# Designing a minibinder for an EF-hand protein

A methionine near the end of the target's chain sits amid a broad hydrophobic surface rimmed with acidic side chains. The target is a eukaryotic EF-hand domain-containing protein, and the binder is a helical minibinder of 76 residues.

Target: MAEQLMEEQIAEFKEAFSLFDKDGDGCITTKELGTVMRSLGQNPTEAELQDMINEVDADQNGTIDFSEFLNLMARKMKDTDSEEELREAFKVFDKDQNGFISAAELRHVMTNLGEKLTDEEVDEMIREADLDGDGQVNYEEFVRMMLAK

Starting binder: PPPSAGDGRLTPEMALKFGVFAYRVRRAKSLAEVDRIYRETAANLRAESEAQFEILDPLMERVVRIRKRELRRMAQ

Predicted starting complex, target first:
């Protein structure tokens, strides 16, 4: 279901969808999904597109109706908004605005979380984030890893 | 002072709590374990702030969806 979409957004999505609905049968092909989304200002990765297709095309008939498309768009837009907020939150730790956070600072904050992490668990998470072992964490890579991109 | 979750913003502390959640889900070996981790984390977040949960839940659901798909593929 299309959650929290404005009527103006729904009309915009319908217009874009209709341009690719060649037969006027209310469907587009799965091959056209990425193109329709990009025409609406979205930039899904190929992995994201494949996941969306697998979710809505369980019978593998190669088509997506407008209701299914609306649900995919609503989730994609919500995912995009949440991902940006996550990146903005990590920028607070990046005093120099150079894309890196001190591993020591991350450890300090993680140790003070109420999640009862062991020192070994903290070490493992920091090690995964600090690929070079230089004491600096590329937080863009860390965010991507968290989101399994 | 960092803004509270009631301002509708994701704070640095919330971001790290999400990181812990993602780490645990990525290591979960069954669909049931993924669901347990999600329910426990969601309950803890709601106990602190409903607004905090609402901000983090889209991220958490995304991680759960991806991990469950991985686990199903591994079972083939």
């Amino acid at each position: 279901m299309a959650e929290q979409l404005m009527e103006e957004q729904i009309a915009e999505f319908k217009e874009a969808f209709s341009l690719f609905d060649k037969d006027g049968d209310g469907c587009i092909t799965t091959k056209e999904l990425g193109t329709v989304m990009r025409s609406l200002g979205q930039n899904p990765t190929e992995a994201e597109l494949q996941d969306m297709i697998n979710e809505v095309d369980a019978d593998q008939n190669g088509t997506i109706d407008f209701s299914e498309f609306l649900n995919l768009m609503a989730r994609k837009m919500k995912d995009t908004d949440s991902e940006e907020e996550l990146r903005e939150a990590f920028k607070v730790f990046d005093k120099d605005q150079n894309g890196f956070i001190s591993a020591a600072e991350l450890r300090h904050v993680m140790t003070n979380l109420g999640e009862k992490l062991t020192d070994e668990e903290v070490d493992e998470m920091i090690r995964e984030a600090d690929l070079d072992g230089d004491g600096q964490v590329n937080y863009e890579e860390f965010v991507r890893m968290m989101l399994a991109k | 002072p960092p803004p509270s979750a009631g301002d509708g913003r994701l704070t640095p502390e919330m971001a790290l709590k999400f990181g812990v959640f993602a780490y645990r889900v990525r290591r979960a070996k069954s669909l049931a374990e993924v669901d347990r981790i999600y329910r426990e984390t969601a309950a803890n977040l709601r106990a602190e702030s409903e607004a905090q949960f609402e901000i983090l839940d889209p991220l958490m659901e995304r991680v759960v969806r991806i991990r469950k798909r991985e686990l199903r593929r591994m079972a083939q």

That methionine is the target's M146, and the binder's helix 1 lies across it, while helix 3 runs along the acidic rim. All structures here are models, and the effects on binding are estimates that no experiment has tested. Each mutant carries substitutions in the binder and is compared with the parent, the best design so far.

## Helices 1 and 3

Would you keep the Y23W+P58I mutant or drop it?

Result: Keep it; predicted binding improves, and it becomes the parent. In helix 1, Y23 hydrogen-bonds to target E124 and touches M125. The larger W23 also reaches target E121 and M146, and hydrogen-bonds to E128 instead. In helix 3, I58 loses proline's contact with target K78. The pose shifts, and neither substitution can be credited alone.

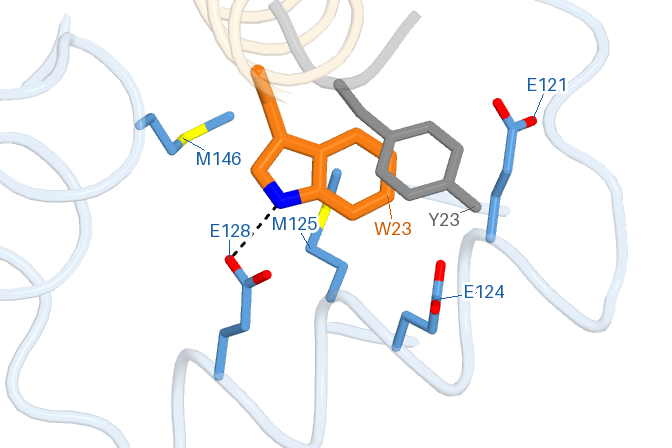
Y23W near target E124, M125, E128 and M146, with the old side chain gray, the new one orange and target residues blue. In every panel, a dashed line is a polar contact in that particular model; the text counts only contacts that most of the models share.

With L16K+R62K, is binding tightened or loosened?

Result: Greatly loosened, by the look of the model, which cannot place the binder reliably. L16 in helix 1 lies against target L86, A89, F90 and L113, where a charge is probably costly to bury. R62 in helix 3 forms a salt bridge with target D51. Either substitution could contribute.

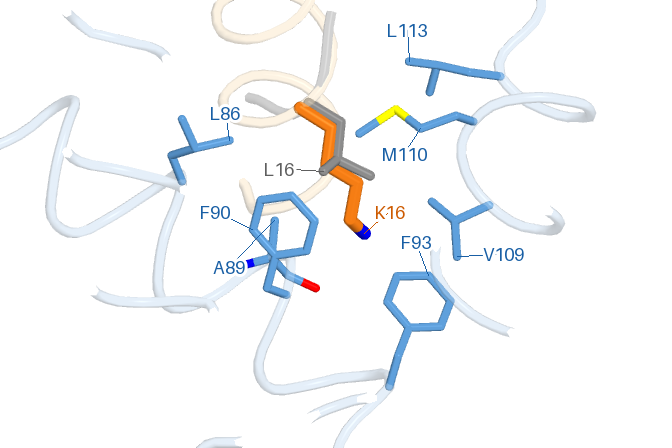
L16K laid onto the parent's pose, near target L86, F90, F93 and L113.

## Helix 2, opposite target E115

Does N44E compromise binding?

Result: It doesn't; it is predicted to strengthen it, giving a new parent. N44 only grazes target E115, and E44 puts a like charge beside it, so the local contact does not explain the gain. The pose shifts, bringing binder R9 to target E85 and binder P12 to target V92.

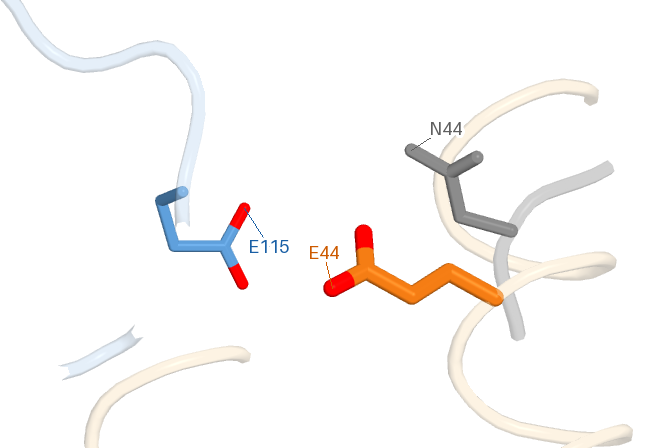
N44E beside target E115.

Is the E44Q mutant a stronger or weaker binder than the parent?

Result: Neither; it is predicted to be about on par, and E44 stays. Glutamine replaces the like-charge pairing with a hydrogen bond to target E115, but binder R9 loses its salt bridge to target E85. The changes may offset each other.

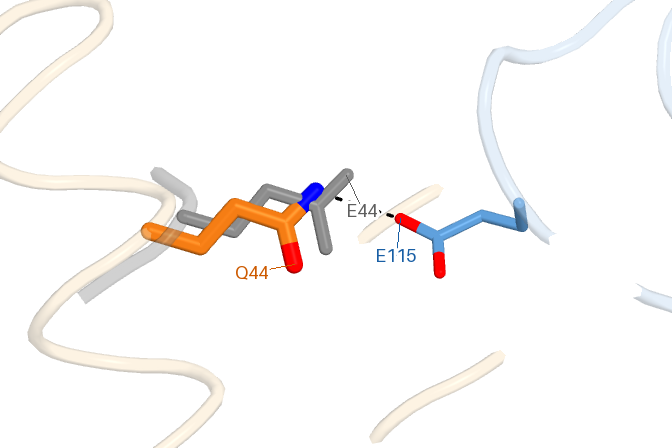
E44Q beside target E115.

## Helix 1 and the preceding loop

Following L16V, how does the binder compare with the parent?

Result: It is expected to bind comparably, and L16 is retained. Valine loses target F90 and L106 but still meets F93, V109, M110 and L113. A smaller hydrophobic side chain apparently covers enough of this patch.

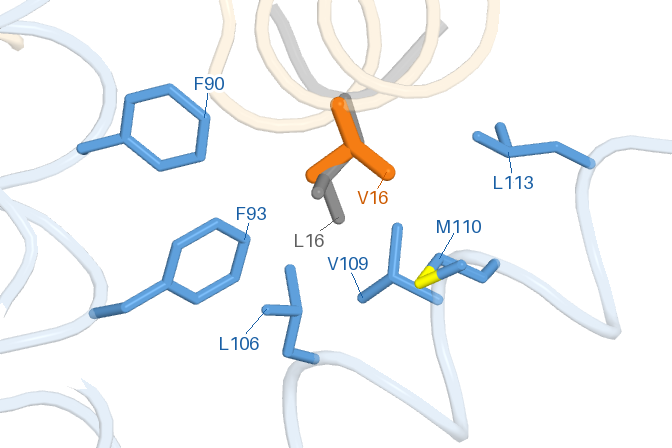
L16V among target F90, F93, L106, V109, M110 and L113.

Would you keep the A22G mutant or drop it?

Result: Drop it; predicted binding suffers badly. The alanine methyl rests against target M146, which glycine hardly reaches, and the pose shifts. Glycine may also make helix 1 less stable.

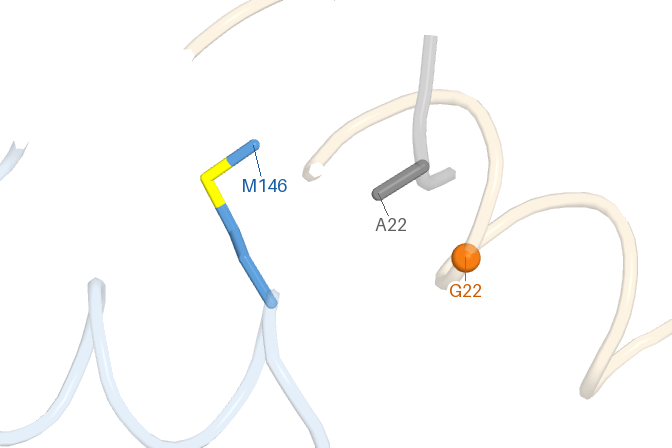
A22G beside target M146.

With R9Y, is binding tightened or loosened?

Result: Loosened, according to the model. From the loop, R9 holds target E85 through a salt bridge and a backbone hydrogen bond. Uncharged tyrosine merely brushes it, which probably accounts for the loss.

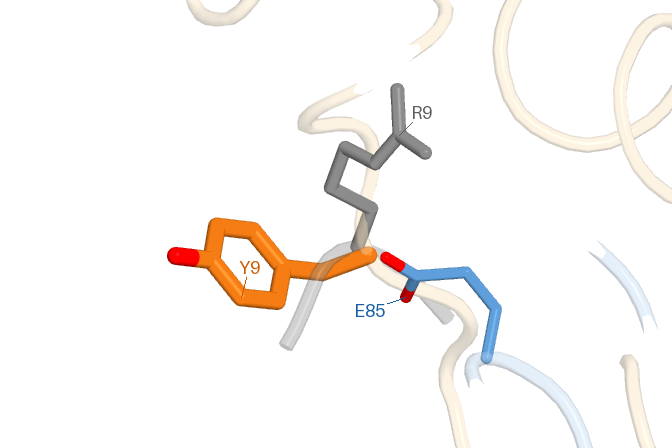
R9Y beside target E85.

Does K17R compromise binding?

Result: Yes, predicted binding is compromised. Arginine keeps lysine's contact with target L113 and adds a salt bridge to E115. However, the pose shifts, and binder P12 leaves target V92 while binder R9 loses its backbone hydrogen bond to target E85. The new ion pair seems not to repay those losses.

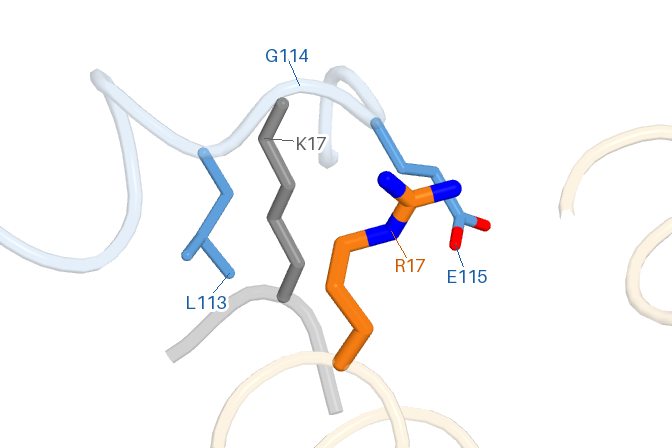
K17R near target L113, G114 and E115.

## Helix 3 and the edges of the interface

Is the L59Y mutant a stronger or weaker binder than the parent?

Result: Far weaker in the prediction, with no dependable placement of the binder. L59 in helix 3 nestles among target S82, E83, L86 and L147. A tyrosine ring is probably too bulky for that space.

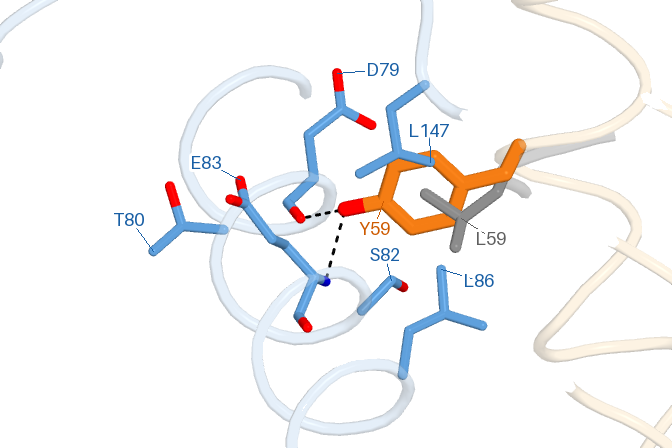
L59Y near target S82, E83, L86 and L147.

Following T11M+L56I, how does the binder compare with the parent?

Result: It is expected to bind much worse. T11 in the loop skims target A89, and L56 in helix 3 skims target L86. Neither replacement holds a lasting contact, and the shifted pose costs helix 1 contacts with target F90 and F93. The two effects cannot be separated.

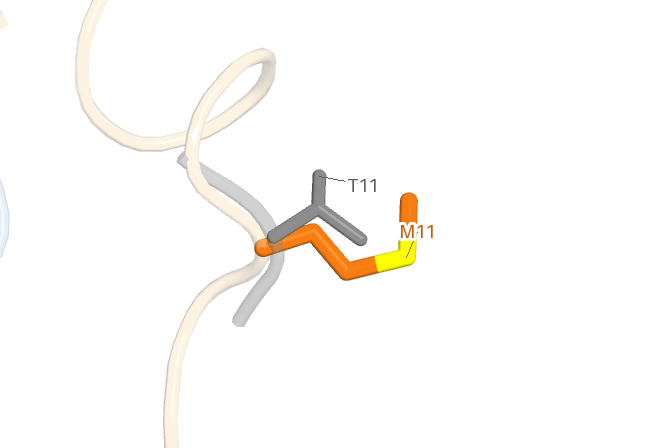
T11M with the old binder laid onto the new pose, and no target residue close enough to draw.

Would you keep the T11W mutant or drop it?

Result: Drop it; predicted binding falls steeply. Tryptophan finds no stable partner, and binder P12 slips off target V92 and F93. Threonine just before a helix often caps it, so both replacements at position 11 may unsettle the start of helix 1.

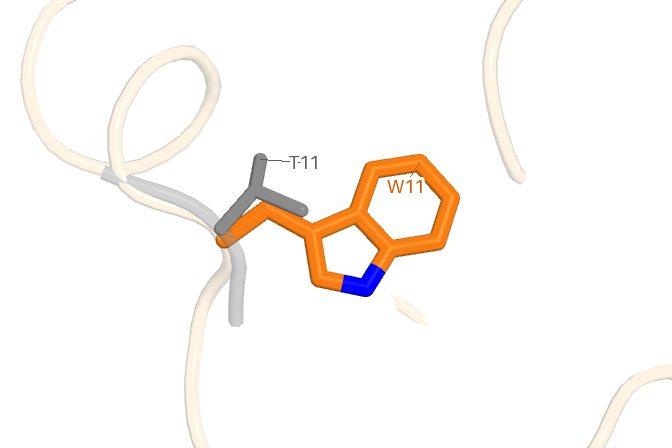
T11W with the old binder laid onto the new pose, and no target residue near enough to show.

With E44K, is binding tightened or loosened?

Result: Sharply loosened, going by the model. Despite its opposite charge, this helix 2 lysine never settles against target E115, and binder R62 loses a salt bridge to target E48. Charge pairing with E115 does not explain the preferences at position 44, which may act indirectly.

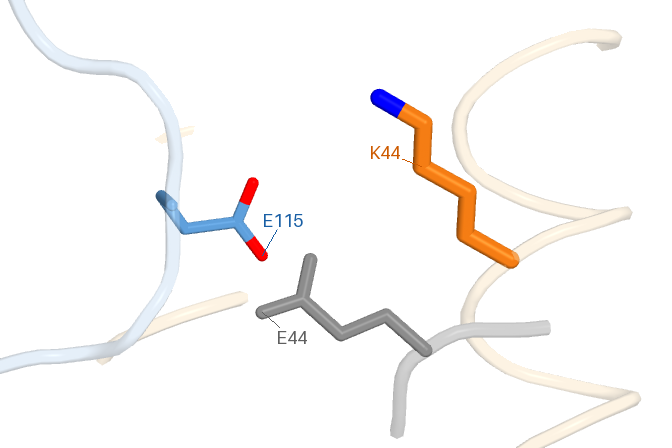
E44K near target E115.

Does R62Y compromise binding?

Result: Yes, predicted binding is severely compromised. In this parent, R62 forms salt bridges with target E48, D79 and E83, whereas tyrosine only grazes target L147. This acidic pocket appears to suit arginine's long reach and spread-out charge.

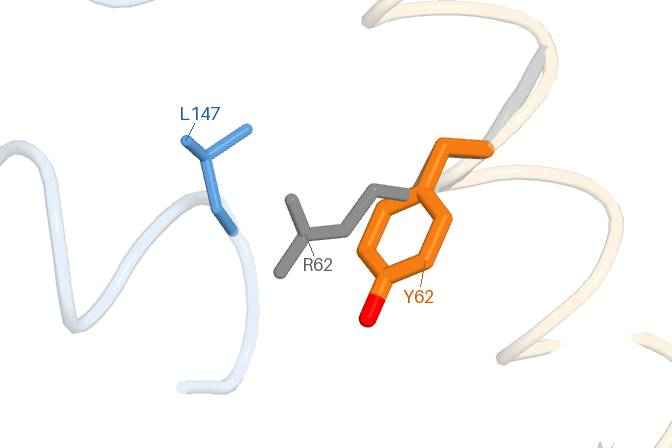
R62Y near target L147, with the old binder laid onto the new pose.

Is the I58T mutant a stronger or weaker binder than the parent?

Result: Neither; the prediction is about level, so I58 stays. In this parent, isoleucine touches target K78, D79 and S82. Threonine keeps K78 and D79 but makes no hydrogen bond, so the exchange seems to change little.

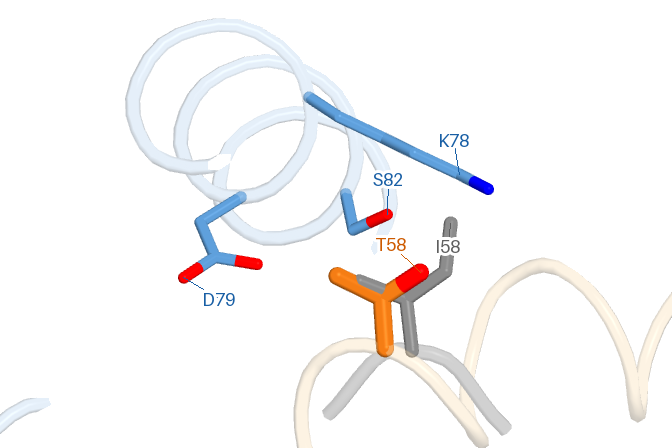
I58T near target K78, D79 and S82.

Following R69P, how does the binder compare with the parent?

Result: It is predicted to bind far worse. Proline removes the salt bridge to target D51 and probably distorts helix 3. The pose shifts, and helix 1 loses contacts with target F90 and F93.

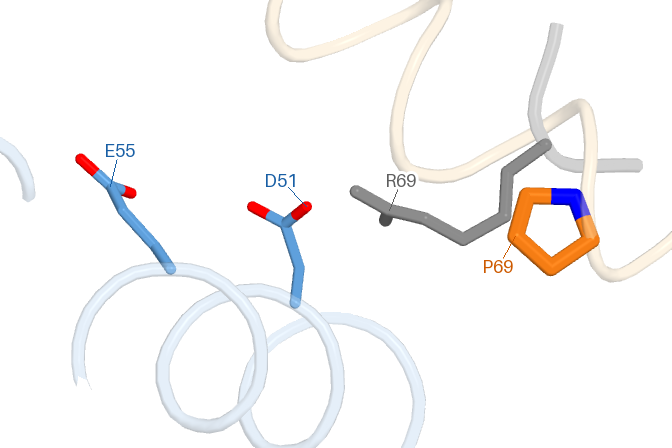
R69P near target D51 and E55.

## Around target M146 and the neighboring rim

Would you keep the G19W mutant or drop it?

Result: Keep it; computed binding improves, and it becomes the parent. G19 in helix 1 scarcely reaches target M125 and M146. Tryptophan contacts both, along with L106, M110, I126, A129 and F142, apparently filling a hydrophobic cavity that glycine leaves empty.

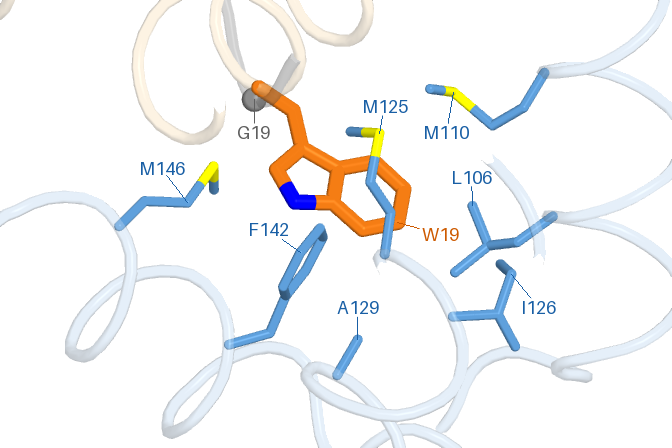
G19W among target L106, M110, M125, I126, A129, F142 and M146.

With I58T, now alongside W19, is binding tightened or loosened?

Result: Tightened, by the look of the model, and this mutant is carried forward. Threonine keeps isoleucine's contact with target K78 and this time hydrogen-bonds to D79. Nearby, binder R62 gains bonds to target D51 and the A148 backbone. The value of this hydroxyl seems to depend on the rest of the interface.

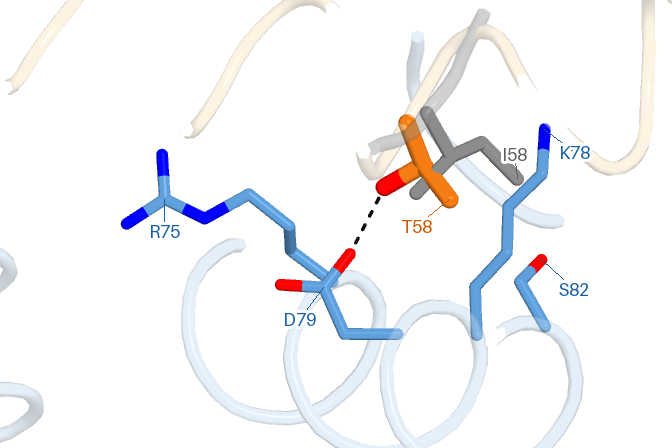
I58T near target R75, K78, D79 and S82.

Does R65M compromise binding?

Result: Yes, predicted binding is compromised. Methionine still touches target D51 and removes the like-charge pairing with target R75, but it gives up the D51 salt bridge. Binder T58 and R62 also lose hydrogen bonds, suggesting that R65 supports this polar network.

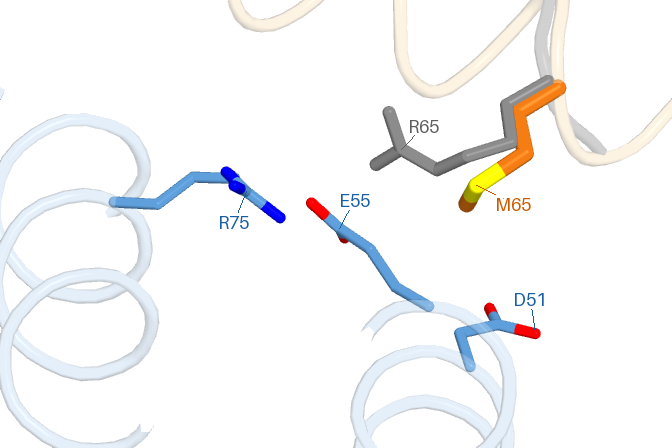
R65M near target D51, E55 and R75.

## What the target wants

The best design carries G19W+Y23W+N44E+P58T. It is predicted to bind far better than the starting binder, with a confidently modeled interface.

Final binder: PPPSAGDGRLTPEMALKFWVFAWRVRRAKSLAEVDRIYRETAAELRAESEAQFEILDTLMERVVRIRKRELRRMAQ

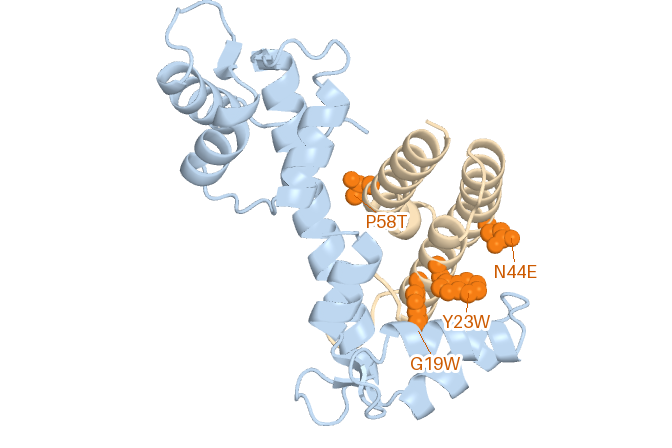
The final complex, with the target pale blue, the binder pale orange and side chains that differ from the start as orange spheres.

The predictions favor a hydrophobic face on helix 1. Binder W19 fills the cavity by target F142 and M146, A22 sits against M146, and position 16 takes leucine or valine. F18 and V20 extend that face, as does W23, although it is never tested alone. In helix 3, L59 suits the space by target L86 and L147.

Around the rim, the models favor binder arginines: R9 for target E85, and R62, R65 and R69 for the acidic patch around target D51. Binder T58 can hydrogen-bond to target D79 with W19 present, and position 44 does best with glutamate or glutamine.

The predictions argue against replacing those arginines, adding bulk at positions 11 or 59, and placing glycine at 22, lysine at 44 or proline at 69. Lysine at 16 is suspect, though tested only in a pair. As K17R suggests, even a new salt bridge may not help when the pose shifts and other contacts are lost.